Designing a minibinder for a bacterial transcriptional regulator

A protein surface that mixes aromatic rings with polar and charged side chains sets a binder two tasks: to cover the oily parts, and to replace the water lost by any polar group it buries. The target here, a predicted transcriptional regulator from bacteria, presents such a surface, built mostly from helices.

The target sequence, possibly one domain of the protein: MDTINESNDLFGKCPYFTAQKVFSGKWSILIMHNLDEGPMRYGELRRKIGDITEATLTKQLRMLEKYGLIRRHVYSEIPPRVEYSLTDLGEEFRPVLEQFRIWGDKYIKSIKNKNNG

The starting binder, 67 residues with three helices: STMAEQLERHIDRLVDEAVRSGENPLAEPIAEWWREAKREIRSEGLSDREAQIKLLALLLLAQAILN

A model of the two together, with the target as the first chain:
């Protein structure tokens, strides 16, 4: 309630604000999760995420690339093939992804326990 | 206050606002889950870095569900 917009001074200083700004897109966590498995082509990434539009995926990939969390590789073949992978900084996000998975599982169990008939 | 404490307060506000609004049916399940997670983190004697990593993951998870 007494929240004042302090956002501009906190980027790069407060981890939660920095993460929120970097991962502002709806799909950023899922993109990072899938790329933790290794380099991945655009089409495969879109298929694994599922219900995401090309426009949205492209925008989210550009944002993550801009922030230095993923890199885009263009292979010189005909036609060119493009793959995405985590940068060193993106790989340092792995402990957060693991906790996200762990607590996501706990949350899912919590929802199922509420269904006690 | 530490960065972990700042993260906890931010998550508290996010969850409290969702519960008060009543617009998201998942708000109260998340609040119960958050209470348990907070208790667990406090009891484990984690380093500040480990606590921040867990709290950041919880913040992002809560944000993803409540949006």

All structures and effects on binding are a prediction model's presumably sensible guesses, and none was measured. Each round ranks a variant against the best design so far, and its mutations carry forward only if it comes out ahead.

1. The starting binder has no reliable placement on the target, so its contacts are unknown. What happens when E17->F trades a charge on helix 1 for an aromatic ring? The predicted effect is negative. The placement stays uncertain, leaving no contacts to explain why.

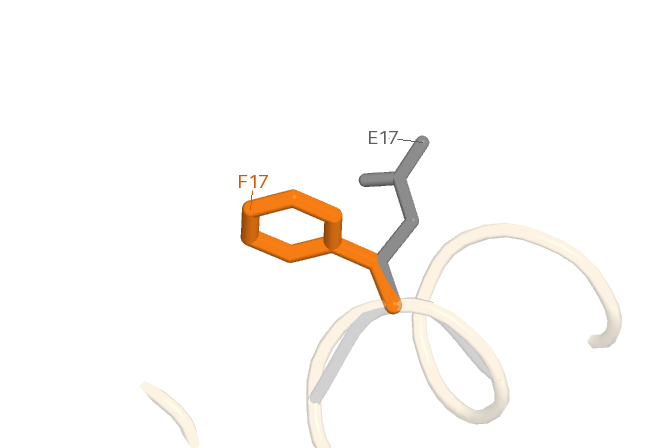
E17->F, with the old binder overlaid on the new pose, the old side chain gray and the new one orange; target residues, blue in other close-ups, are too distant to appear. Throughout, dashed lines are the polar contacts of just the one model drawn; the text follows the consensus of the predictions, so the two can differ.

2. How does E40->H, which replaces an acid on helix 2 with a mostly neutral ring, compare with the start? It is expected to reduce affinity, and the binder again finds no convincing pose.

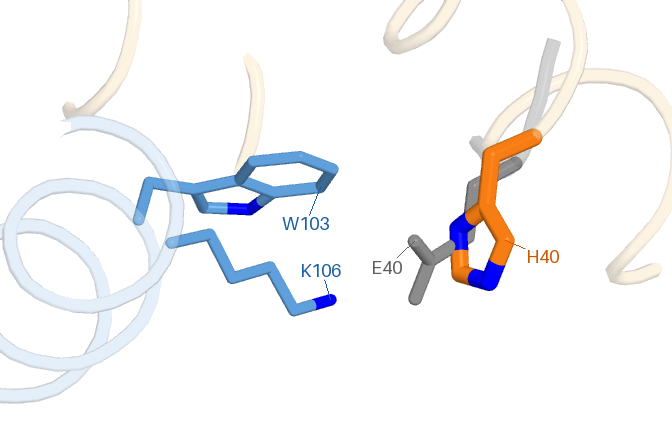
E40->H beside target W103 and K106.

3. M3->Q puts a polar amide near the beginning of helix 1. Does that matter? The modelled effect is negative, for reasons the uncertain structure cannot reveal.

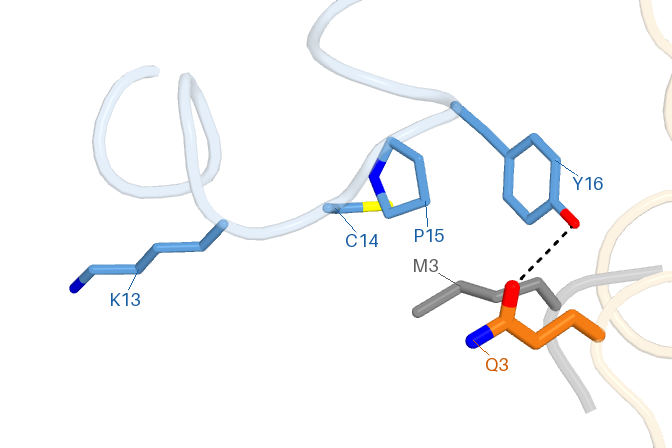
M3->Q with target K13, C14, P15 and Y16.

4. On helix 3, K54->S removes a positive charge while L60->W enlarges a hydrophobic side chain. What does the pair do? Predicted affinity falls. No dependable pose emerges, and neither mutation can be blamed alone.

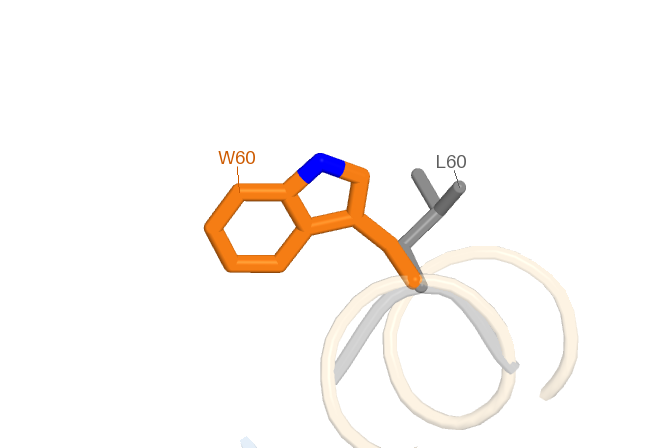
L60->W, with the old binder overlaid on the new pose and no target residue in range.

5. What about A57->F with L61->M, adding a ring and a more flexible chain to helix 3? Together they are expected to reduce affinity, and the docking remains unresolved.

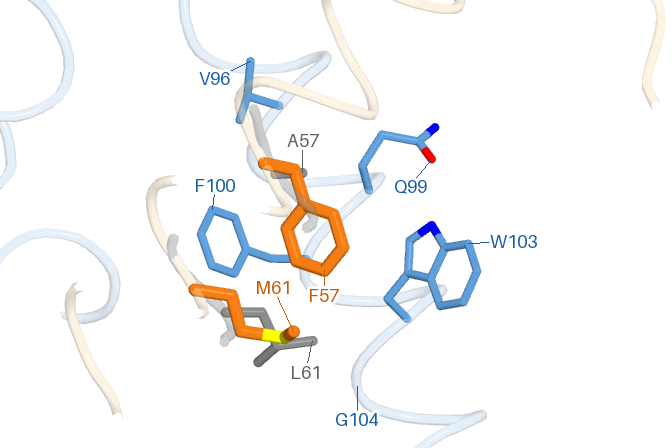
A57->F and L61->M with target V96, Q99, F100, W103 and G104.

6. L59->F keeps a helix 3 position oily but makes it flat and aromatic. Which way does this go? The predicted effect is negative, with no trustworthy interface to interpret.

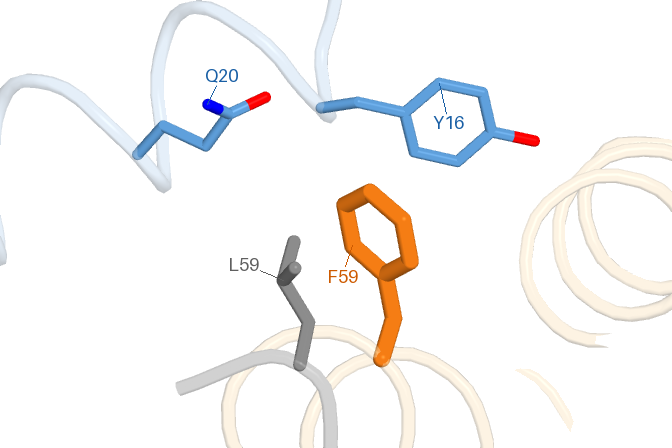
L59->F near target Y16 and Q20.

7. How does helix 3 take two new rings at once, K54->Y and L56->F? Affinity is expected to drop, and where the binder sits is still unclear.

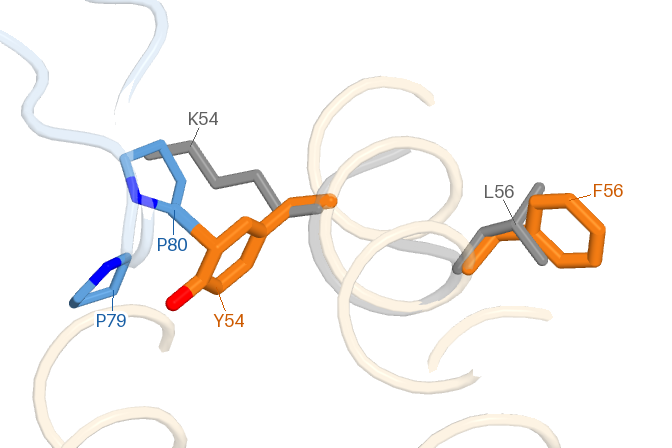
K54->Y and L56->F near target P79 and P80, with the old binder overlaid on the new pose.

8. L7->W and P29->W place tryptophans on helices 1 and 2. What follows? This pair is also predicted to reduce affinity without settling the pose, so the start remains the best design so far.

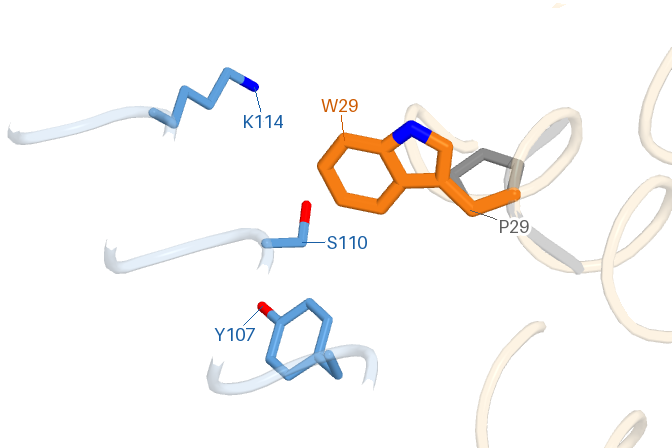
P29->W near target Y107, S110 and K114, with the old binder overlaid on the new pose.

9. W33->F shrinks an aromatic side chain on helix 2, whose partners are so far unknown. What does the smaller ring do? It is expected to enhance affinity greatly, and it carries forward. The binder now has a well-defined pose, with F33 nestled against target W103, K106 and Y107. A phenyl ring probably fits among those two rings and the lysine's hydrocarbon stem better than the bulkier indole does.

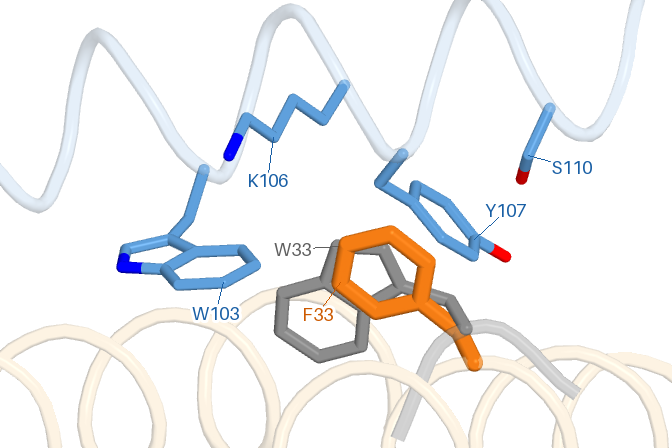
W33->F among target W103, K106, Y107 and S110.

10. I53 on helix 3 rests against target P95 and V96. Does moving its branch point with I53->L make a difference? The predicted effect is negative. L53 keeps P95 but loses V96, while elsewhere binder H10 leaves target Y16 and F33 gains target S110. Isoleucine's shape seems to match this small hydrophobic patch better.

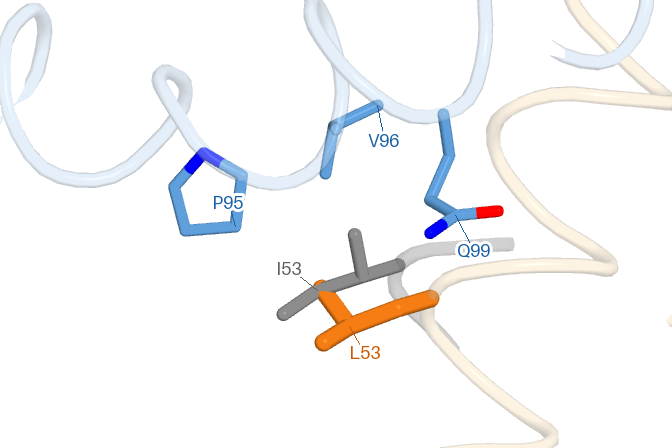
I53->L with target P95, V96 and Q99.

11. L14 on helix 1 makes no lasting contact with the target. What comes of L14->Y? Predicted affinity rises, and the mutation is kept. Y14 only grazes target Q20, but binder Q63 gains hydrogen bonds to Q20 and to the backbone of target F23. The benefit may therefore be indirect, with tyrosine helping to position a polar group on helix 3.

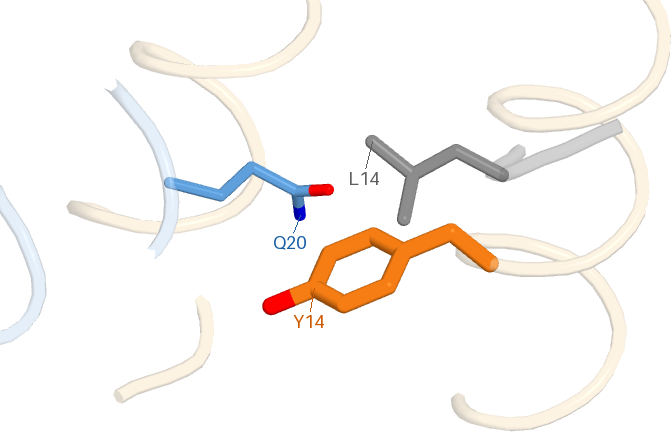
L14->Y beside target Q20.

12. F33 lies against target W103, K106 and Y107. What if F33->Y adds a hydroxyl to its ring? The predicted effect is strongly negative. Yet Y33 keeps those partners and adds a hydrogen bond to the W103 backbone, while binder M3 bonds through its backbone to target Y16 and binder A57 meets target V96. The contacts do not explain the loss, although burying a hydroxyl may cost more than its new bond repays.

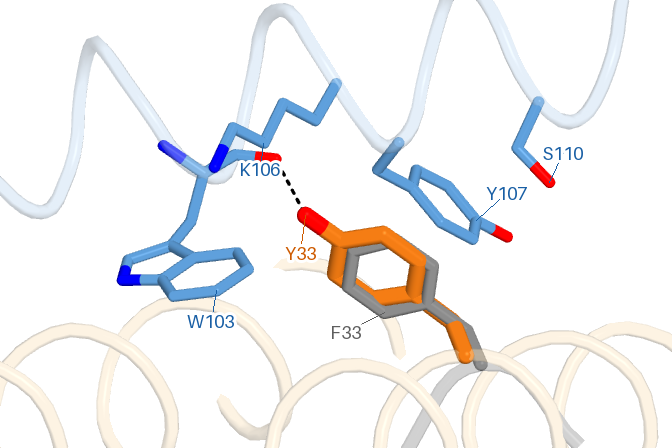
F33->Y with target W103, K106, Y107 and S110.

13. Binder F33 and A37, a helical turn apart, both touch target W103. How do F33->W and A37->Q fare together? They are expected to reduce affinity sharply, and the binder loses its defined pose. Crowding around W103 is a plausible cause. That agrees with the earlier W33 designs, though Q37 may contribute too.

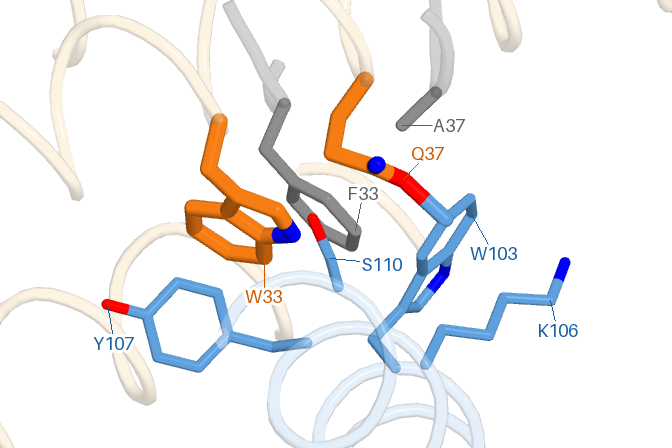
F33->W and A37->Q with target W103, K106, Y107 and S110.

14. H10 on helix 1 leans on target Q20 and forms a hydrogen bond with it. What does H10->D do to this arrangement? A large drop in affinity is predicted. D10 merely brushes target Y16, and binder Q63 loses its hydrogen bonds to Q20 and F23, although binder L60 gains target I29. Aspartate is shorter and charged, and probably cannot support the polar network as histidine does.

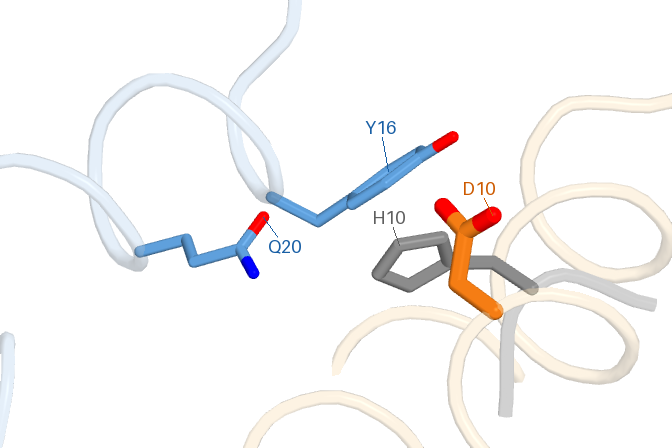
H10->D near target Y16 and Q20.

15. Binder M3 lightly touches target Y16, while Q63 bonds to the side chain of target Q20 and the backbones of Q20 and F23. What is the result of M3->E with Q63->W? The pair is expected to reduce affinity. The backbone of E3 bonds to Y16, and W63 lies against target S24 without glutamine's hydrogen bonds. Losing them is the likely cost, but neither mutation is tested alone.

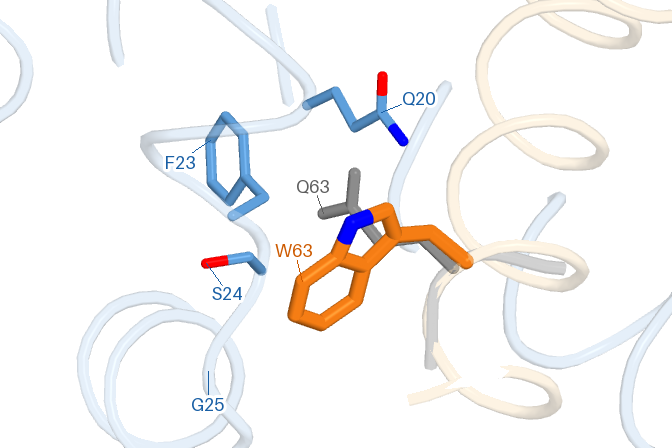
Q63->W with target Q20, F23, S24 and G25.

16. L7 on helix 1 presses against target Y16, and L26 on helix 2 skims target Y107. Where do L7->A and L26->R leave the design? The predicted effect is positive, and both carry forward. A7 still touches Y16, R26 has no persistent target partner, and binder L59 now reaches Y16 as well. Alanine may make room for that ring, while arginine may suit an exposed position; their shares cannot be separated.

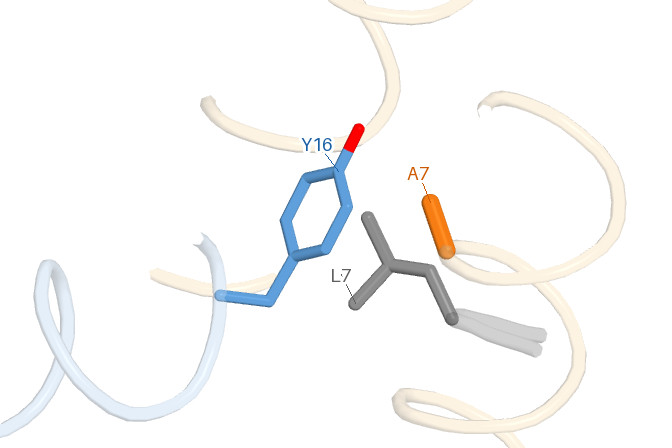
L7->A beside target Y16.

17. R13 on helix 1 has no stable contact with the target. Does R13->Y alter anything? Predicted affinity is essentially unchanged, so R13 stays. Tyrosine finds no lasting partner either, which suggests that this position lies outside the interface.

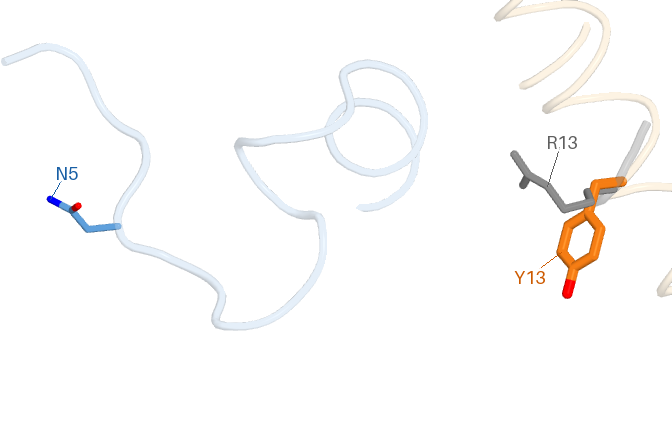
R13->Y with target N5.

18. Binder F33 meets target W103, K106 and Y107, and binder L59 meets target Y16 and Q20. What happens when F33->L and L59->V trim both? Affinity is expected to fall. L33 loses Y107, V59 loses Y16, and binder I41 parts from W103. Binder P29, E36 and K54 gain contacts with target Y107, W103 and Q99, respectively, but these apparently do not compensate. The shorter reach of either mutated side chain could be responsible.

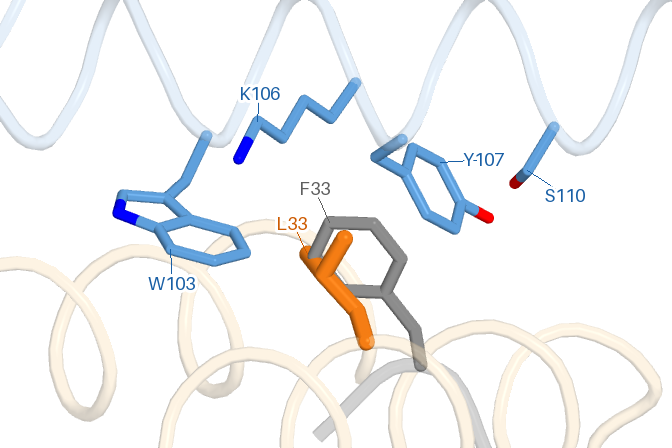
F33->L among target W103, K106, Y107 and S110.

19. R9 on helix 1 has no regular partner on the target. How does R9->H rank? The predicted effect is about neutral, and R9 is retained. Histidine also makes no lasting contact, so the interface probably has little to gain or lose here.

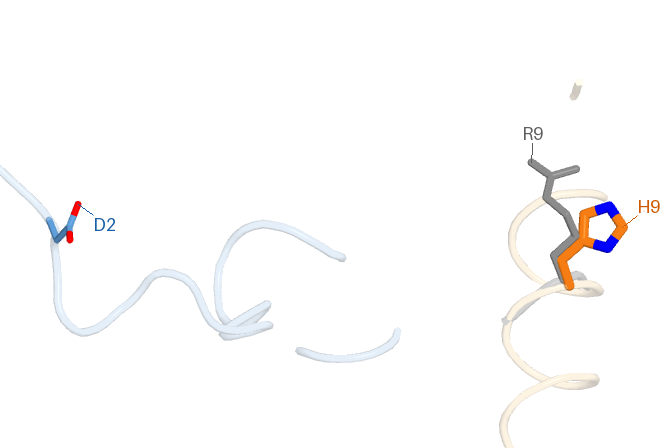
R9->H with target D2.

The best variant in the series combines L7->A, L14->Y, L26->R and W33->F. It has a confidently modelled interface and is expected to bind far more strongly than the start.

Its sequence: STMAEQAERHIDRYVDEAVRSGENPRAEPIAEFWREAKREIRSEGLSDREAQIKLLALLLLAQAILN

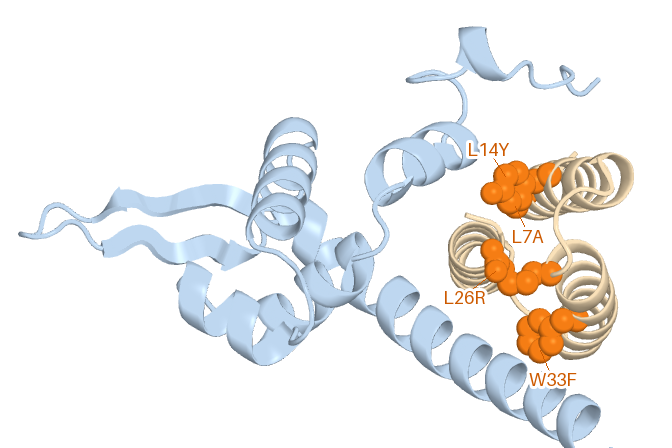
The whole final complex, with the target pale blue, the binder pale orange and the side chains that differ from the start as orange spheres.

For this target, the predictions favor hydrophobic packing next to a small hydrogen-bond network. On binder helix 2, position 33 does best as phenylalanine, set against target W103, K106 and Y107. Binder A37 and I41 add cover for W103 and I30 for Y107, while binder E32 and E40 form salt bridges with target K114 and K106, respectively.

On helix 3, isoleucine is preferred to leucine at position 53, against target P95 and V96. Binder A57, L60, L61 and A64 gather around target F100, though none of these is varied alone. The polar network centers on target Q20, where the models favor histidine at binder position 10 and glutamine at 63, perhaps aided by tyrosine at 14. Beside it, alanine at 7 and leucine at 59 accommodate target Y16, a preference drawn mainly from paired mutations.

The predictions argue against a larger or hydroxyl-bearing ring at binder position 33, trimming 33 and 59 together, and replacing the side chains that bond to target Q20. Exact fit appears to matter more here than added bulk or extra contacts.